# Mutating a minibinder against cystathionine gamma-synthase

A phenylalanine near the end of the target chain stands out at this site, with three residues of the binder's first helix gathered around it. The target is bacterial cystathionine gamma-synthase, possibly a single domain of it, and the binder is a 63-residue minibinder.

Target sequence: MISFDIGSEEKRDNFLERLEIFSLAESLGGVESLVCVPYDMTHAAVPEESKLEMGITKSLIRLSIGIEDCSDLIDDLNSSFS

Starting binder: SNMVMRAVVIFKNLARLNGVTIDDKMERRARRLLSRQLAENGGIEISLSEDTFRRMLAEVQAQ

Backbone model:
């Protein structure tokens, strides 16, 4: 599991739009690579104040790494941060 | 595992977005820091706060 804050909602939306191999989903683990936005997904019902205390910002992204080809995943990530 | 490798890619891109290019020496340091996080916490957290990210960058850039 990898979590990172991309810095803004605009950068988050662009990243999610460009990302191809990672599927947008709330589940974790398994063979498929997954991406989620905890603020709006897994922690949507958590009060704003609690989200901030946990470090869950609107631009926080979580990745679950599957078994896809390593170089394909790296290329997908590299092309999605513009 | 491959998790650390992807975390390094993410870190390099976040650094670039903040005006910092990660060279090979910095990359090796980042890999060690991220591997430690995985071993200690069972996961990797990059940029949970601006202070945390800046501290990681400073450690990677040192020496």
């Amino acid at each position: 599991m990898i979590s990172f804050d991309i810095g803004s909602e605009e950068k988050r939306d662009n990243f999610l739009e460009r990302l191809e191999i990672f599927s947008l989903a709330e589940s974790l683990g398994g063979v498929e690579s997954l991406v989620c936005v905890p603020y709006d997904m897994t922690h949507a019902a958590v009060p704003e104040e609690s989200k901030l205390e946990m470090g869950i910002t609107k631009s926080l992204i979580r990745l679950s790494i599957g078994i896809e080809d390593c170089s394909d995943l790296i290329d997908d990530l590299n092309s999605s941060f513009s | 595992s491959n998790m650390v490798m992807r975390a390094v890619v993410i870190f390099k891109n976040l650094a670039r977005l903040n005006g910092v290019t990660i060279d090979d020496k910095m990359e090796r340091r980042a890999r060690r820091l991220l591997s430690r996080q995985l071993a200690e916490n069972g996961g990797i957290e990059i940029s949970l706060s601006e202070d945390t990210f800046r501290r990681m960058l400073a450690e990677v850039q040192a020496q």

That phenylalanine is target Phe81. The binder's first helix also reaches target Ile2, Phe4 and the helix carrying Cys70 and Ile74, while a binder loop and strand form backbone hydrogen bonds with target Met1 and Ser3. All structures and binding changes here are computed, not measured. Each trial mutates the reference, meaning the best binder so far.

1. Q: Binder Leu14, in the first helix, rests against target Phe4, Ile6 and Phe81. Is L14P a gain, a loss or neutral for binding? A: A predicted loss. The variant cannot be placed reliably on the target. Proline lacks the amide hydrogen a helix needs, so it probably distorts this segment as well as removing leucine's packing.

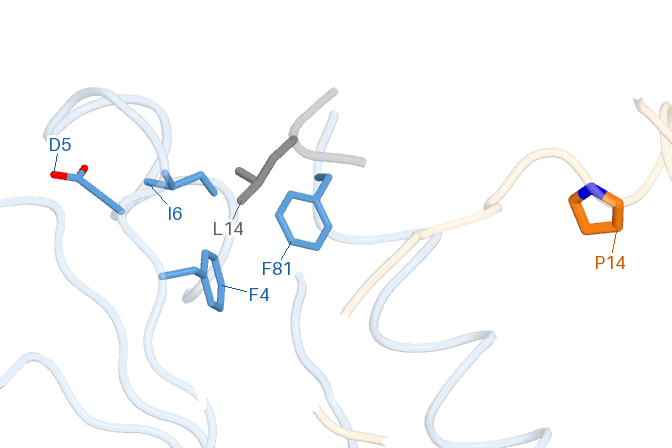
L14P overlaid on the reference pose near target Phe4, Ile6 and Phe81, with the old side chain gray, the new one orange and target residues blue. Each close-up shows one of several predicted models, with close polar atoms joined by dashes; some don't hold up in repeat predictions, and the text doesn't count them.

2. Q: Binder Ala7, in the same helix, only grazes target Ile2. Is A7R a good idea or a bad one? A: Bad; predicted binding drops sharply. No dependable complex emerges, perhaps because a long, charged side chain has no room here.

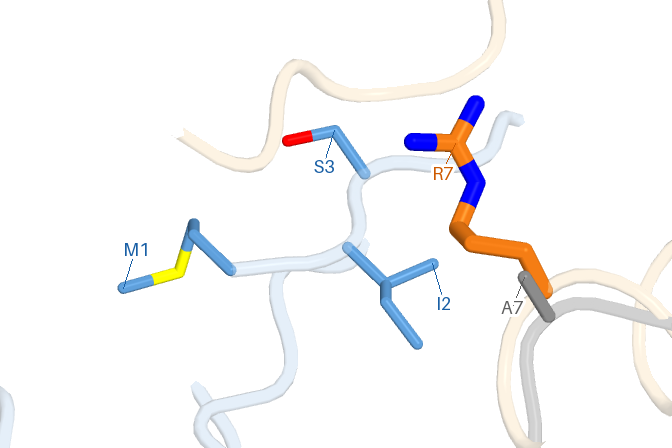
A7R overlaid on the reference pose beside target Met1, Ile2 and Ser3.

3. Q: Leu48, on the binder's strand, touches target Leu60. Is my colleague right that L48V binds more poorly? A: No, modelled binding is comparable. Valine meets target Gly55 instead, suggesting that the Leu60 contact is replaceable.

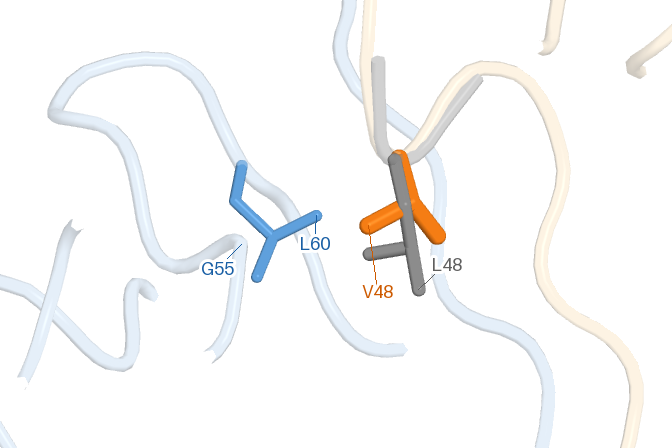
L48V with target Gly55 and Leu60.

4. Q: Binder Ile46, also on the strand, pairs its backbone with target Ser3. What would you expect from I46R? A: Expect much weaker binding. The bound arrangement becomes uncertain. Arginine has the same backbone groups, so isoleucine's nonpolar, strand-favoring side chain probably matters.

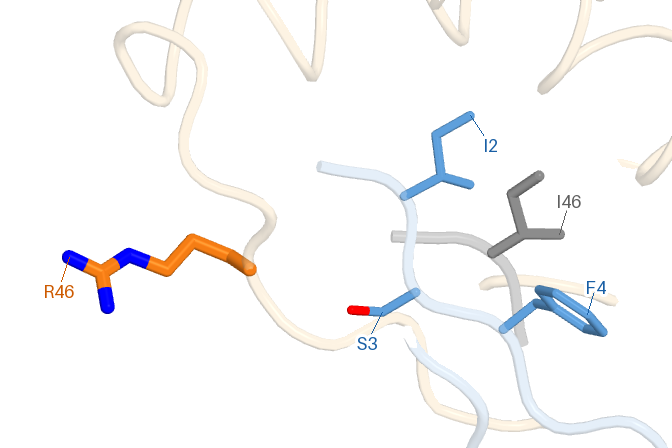
I46R overlaid on the reference pose beside target Ile2, Ser3 and Phe4.

5. Q: Return to binder Leu48, against target Leu60. Would you label L48K a gain, a loss or neutral? A: Neutral, by prediction. Lysine hydrogen-bonds to the backbone of target Met54 and touches Gly55, while binder Ile46 gains contact with target Ile2. These may offset the lost leucine packing.

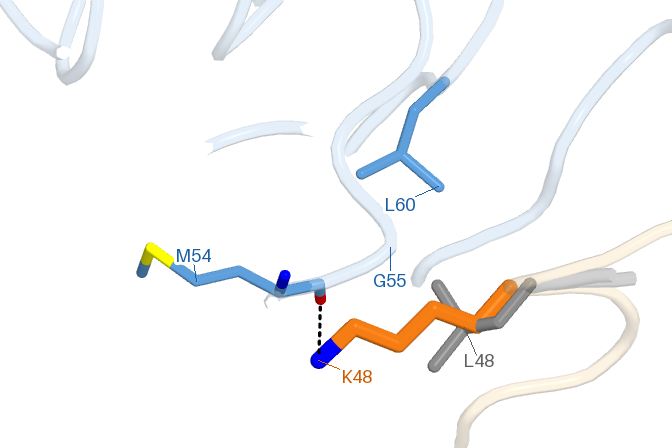
L48K with target Met54, Gly55 and Leu60.

6. Q: Ile10, in the binder's first helix, nestles among target Ile2, Phe4 and Phe81. I10Y: good idea or bad? A: Bad; computed binding falls. No trustworthy placement is found, and tyrosine's ring and hydroxyl plausibly fit this nonpolar cluster poorly.

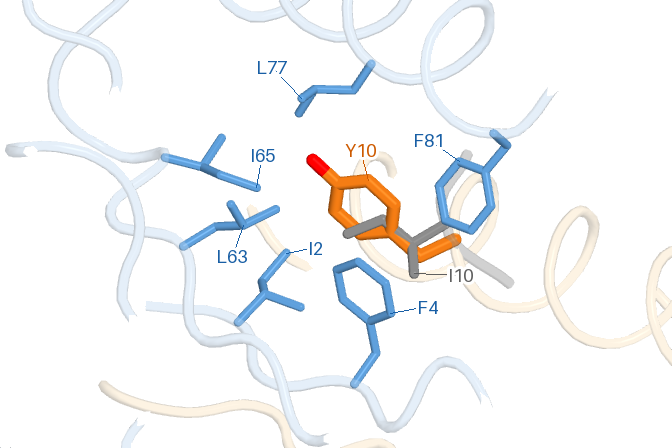
I10Y with target Ile2, Phe4, Leu77 and Phe81.

7. Q: Next door, binder Val9 leans on target Ile74. My colleague thinks V9Y weakens binding; do you agree? A: No, it is predicted to bind more strongly, and it becomes the reference. Tyrosine still meets Ile74, perhaps covering it more broadly. New backbone hydrogen bonds join binder Ile46 to target Met1 and binder Leu48 to target Ser3, and Leu48 reaches target Phe4. Binder Arg6 loses target Cys70, Leu73 and Leu77. The benefit may therefore come from the whole binder settling differently.

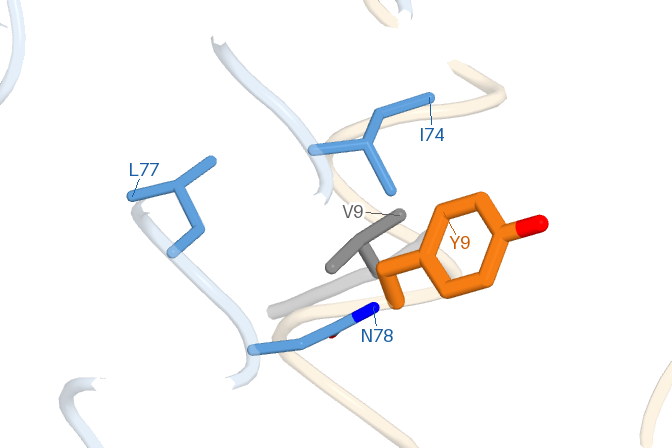
V9Y with target Ile74, Leu77 and Asn78.

8. Q: Binder Ile10 still contacts target Ile2, Phe4 and Phe81. What should we expect from I10L? A: Weaker binding, likely. Leucine keeps those partners, while binder Arg6 gains target Cys70 and binder Glu45 gains target Met1. The contacts do not explain the loss; isoleucine's branching may simply fit better.

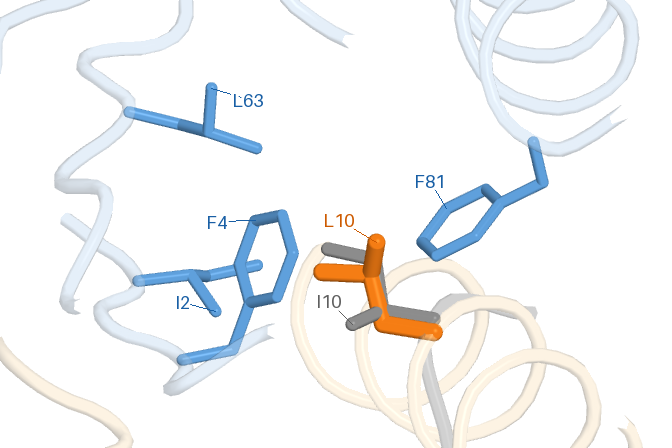
I10L with target Ile2, Phe4, Leu63 and Phe81.

9. Q: Binder Leu48 now lies against target Phe4 and pairs its backbone with Ser3 and Asp5. On this reference, is L48K a gain, a loss or neutral? A: A large predicted loss. The variant has no convincing bound position. The mutation that is neutral in trial 5 now presumably puts a charge against a nonpolar ring, so tolerance seems to depend on how the strand sits.

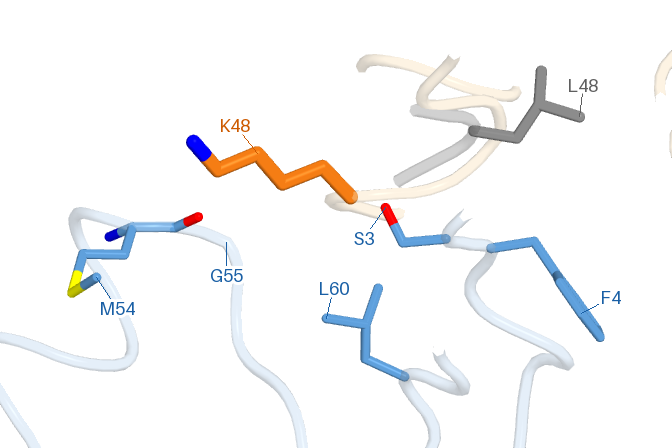
L48K overlaid on the reference pose near target Ser3, Phe4, Met54 and Leu60.

10. Q: Arg16, in the binder's first helix, just brushes target Phe81 and Ser82. Is R16K a good idea or a bad one? A: Neither, really; predicted binding holds steady. Lysine makes no lasting target contact, and binder Leu14 loses target Ile6. Both contacts appear to be peripheral.

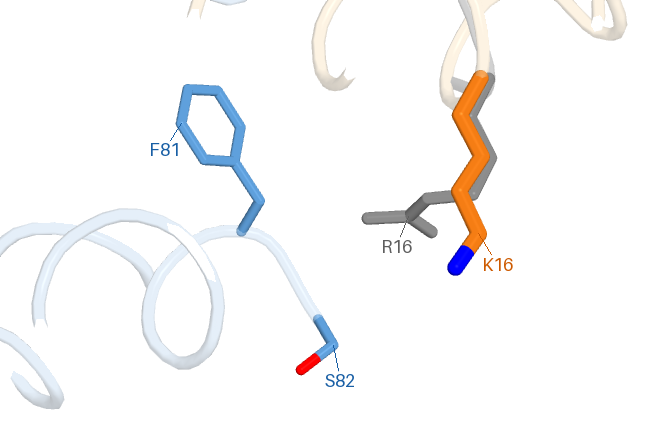
R16K with target Phe81 and Ser82.

11. Q: Binder Ala7 has only slight contact with target Ile2. Is it true, as my colleague suspects, that A7G binds more poorly? A: Yes, far more poorly in the prediction. No reliable complex results. Glycine removes the methyl group and favors helices much less, which may loosen the binder's fold.

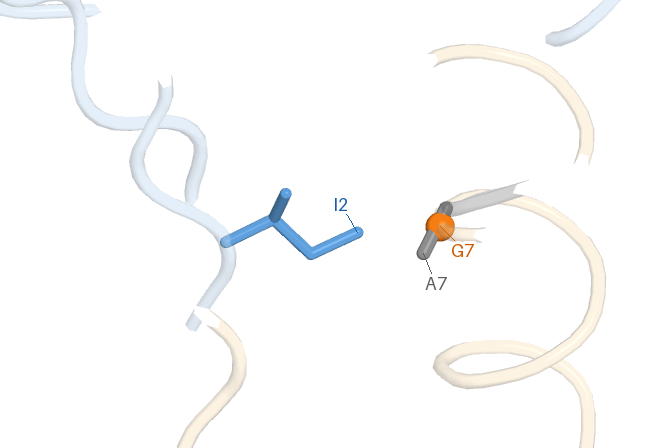
A7G with target Ile2.

12. Q: What would you expect if A7F puts a ring on that same binder position, at the fringe of target Ile2? A: Expect much weaker binding. The binder's placement is again unresolved. Since phenylalanine is uncharged, crowding is the likelier cause.

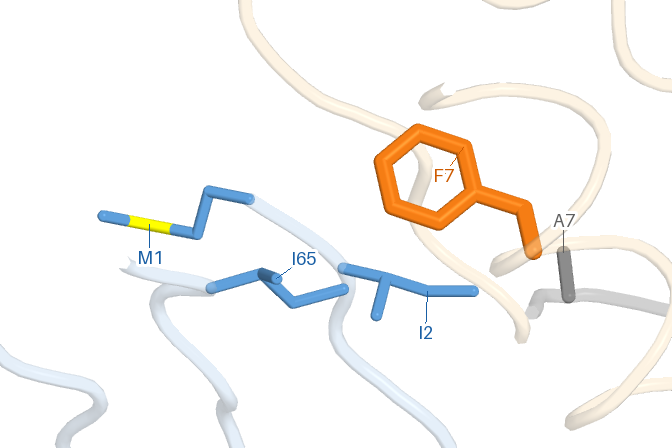
A7F with target Met1, Ile2 and Ile65.

13. Q: Binder Leu48 adjoins target Ser3, Phe4 and Asp5. How would you label L48M: gain, loss or neutral? A: Neutral, as modelled. Methionine preserves the backbone bonds and the Phe4 packing, although binder Glu50 loses contact with target Asp5. A similarly sized nonpolar side chain apparently serves as well.

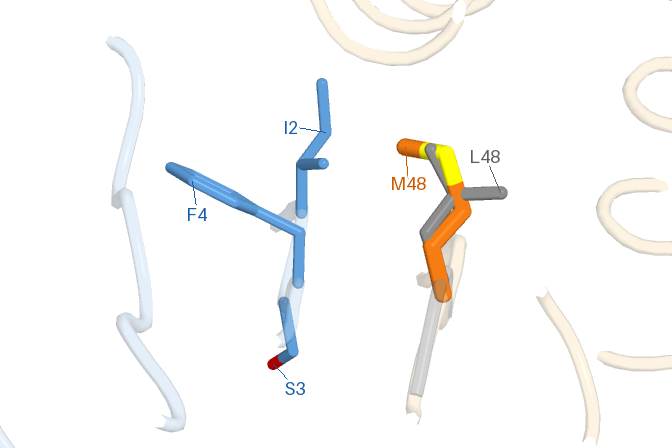
L48M with target Ile2, Ser3 and Phe4.

14. Q: A7D puts a short acid where binder Ala7 skims target Ile2. Good idea or bad? A: Bad; computed binding falls steeply. No credible bound arrangement appears. Aspartate is charged and a poor helix former, and the substitutions here together suggest a tight space suited to a small, helix-favoring residue.

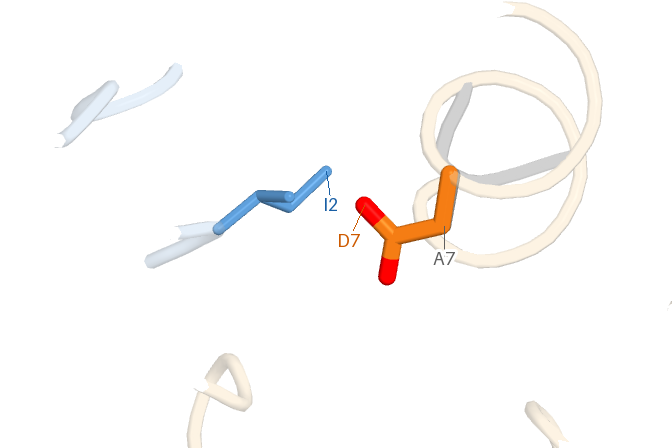
A7D overlaid on the reference pose beside target Ile2.

15. Q: Binder Leu14 sits on target Phe4, Ile6 and Phe81. My colleague expects L14Y to bind more poorly; is that so? A: Yes, predicted binding is far weaker. The variant cannot be positioned with confidence. Tyrosine is probably too bulky or too polar for the space by the target's phenylalanines.

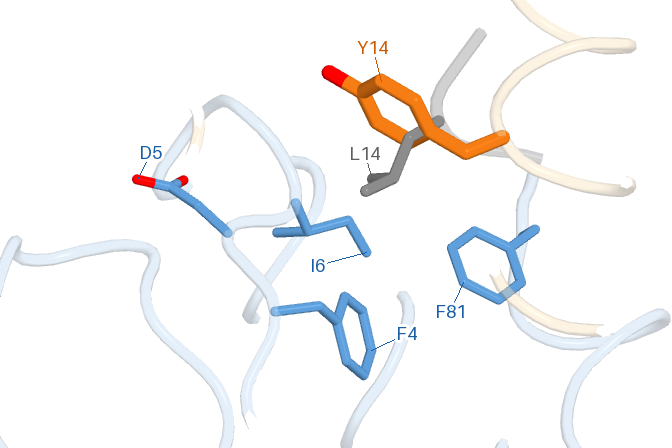
L14Y with target Phe4, Asp5, Ile6 and Phe81.

16. Q: Arg6, in the binder's first helix, now touches only target Ile65. What would you expect from R6L? A: Expect much stronger binding; this variant becomes the reference. Leucine contacts target Ile65, Cys70, Leu73, Ile74 and Leu77. Binder Asn2, Met3 and Ile10 gain target Cys70, Met1 and Leu77 respectively, while binder Leu14 loses target Ile6. Leucine likely fills a nonpolar patch where arginine's charge is costly to bury.

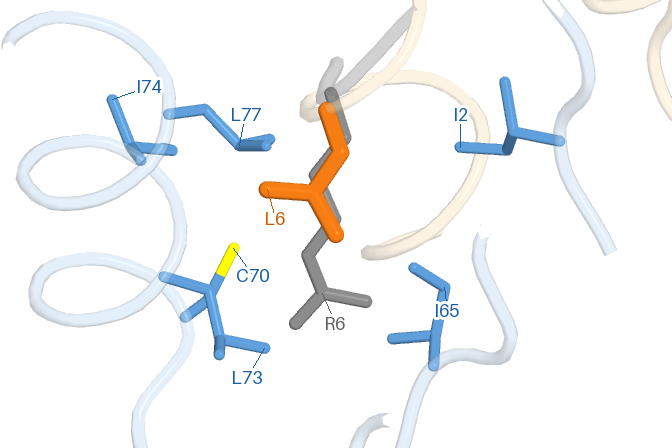
R6L with target Ile65, Cys70, Leu73, Ile74 and Leu77.

17. Q: Ile44, in a binder loop, makes a backbone hydrogen bond with target Met1. Is I44R a gain, a loss or neutral? A: The prediction is neutral. The bond persists, probably because it asks little of the side chain.

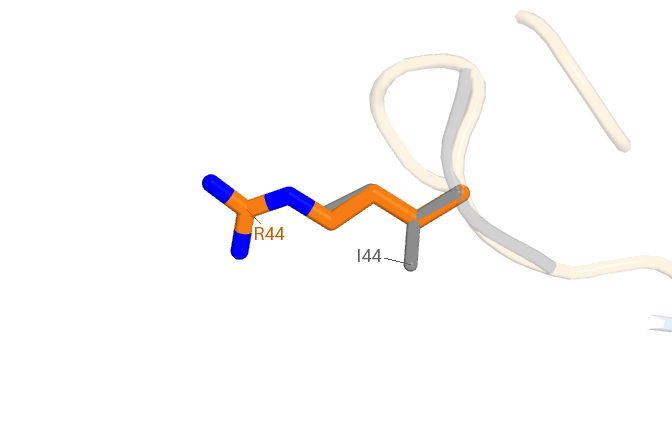
I44R, with no target residue near enough to be drawn.

18. Q: Glu45, on the binder's strand, scarcely reaches target Met1 and Ser3. E45L: good idea or bad? A: Neither; modelled binding stays about level. Leucine settles against Met1, and binder Ile46 picks up target Ile2. The added packing may be too exposed to contribute much.

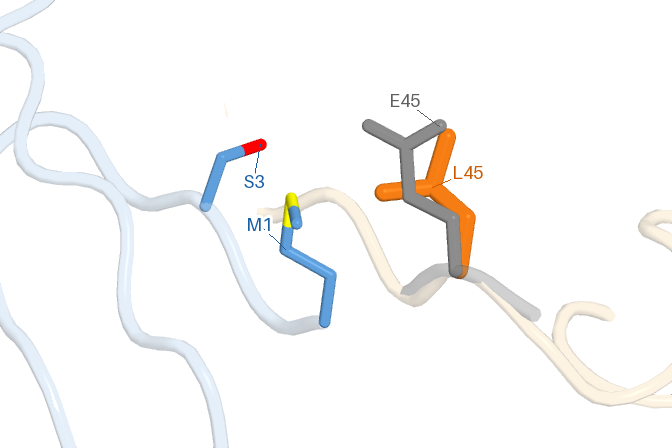
E45L with target Met1 and Ser3.

19. Q: Asn2, at the start of the binder's first helix, contacts target Cys70. Does N2H bind more poorly, as my colleague believes? A: No, predicted binding is comparable. Histidine keeps the Cys70 contact while binder Leu6 loses it, suggesting some latitude at this edge.

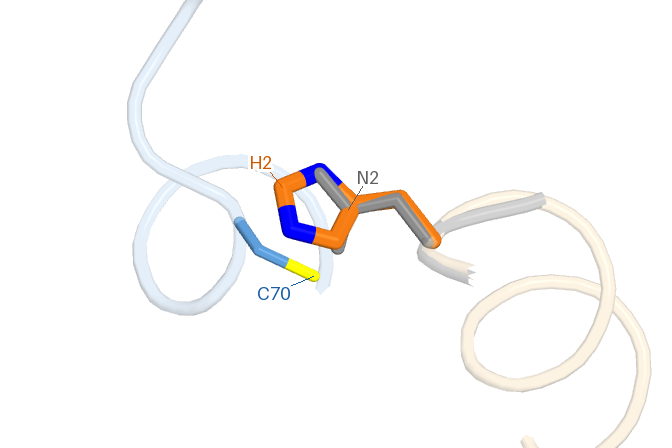
N2H with target Cys70.

The best design overall is the reference from trial 16, carrying R6L+V9Y. It is predicted to bind far better than the starting design, and its interface is modelled with confidence.

Final binder: SNMVMLAVYIFKNLARLNGVTIDDKMERRARRLLSRQLAENGGIEISLSEDTFRRMLAEVQAQ

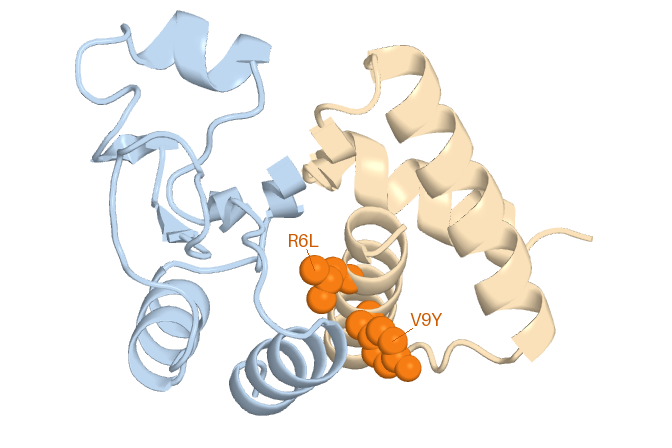
The whole final complex, with the target pale blue, the binder pale orange and the side chains changed by R6L+V9Y as orange spheres.

What does this target want from a binder? The predictions favor a helix with a closely fitted nonpolar face. Binder Leu6 covers the patch formed by target Ile65, Cys70, Leu73, Ile74 and Leu77, binder Tyr9 lies on target Ile74, and binder Ile10 and Leu14 meet target Phe4 and Phe81. Binder Asn13 adds a hydrogen bond to target Asn78, though no trial tests its worth. Alanine is favored at binder position 7, despite its minimal contact.

The predictions also favor a strand paired with the backbone of target Met1, Ser3 and Asp5, with isoleucine at binder position 46 and leucine or methionine at 48. Binder positions 2, 16, 44 and 45 accept the substitutions tried without clear gain. The choices to avoid, by prediction, are glycine, bulk or charge at binder position 7, leucine or tyrosine at 10, proline or tyrosine at 14, arginine at 6 or 46, and lysine at 48 once that position rests on target Phe4.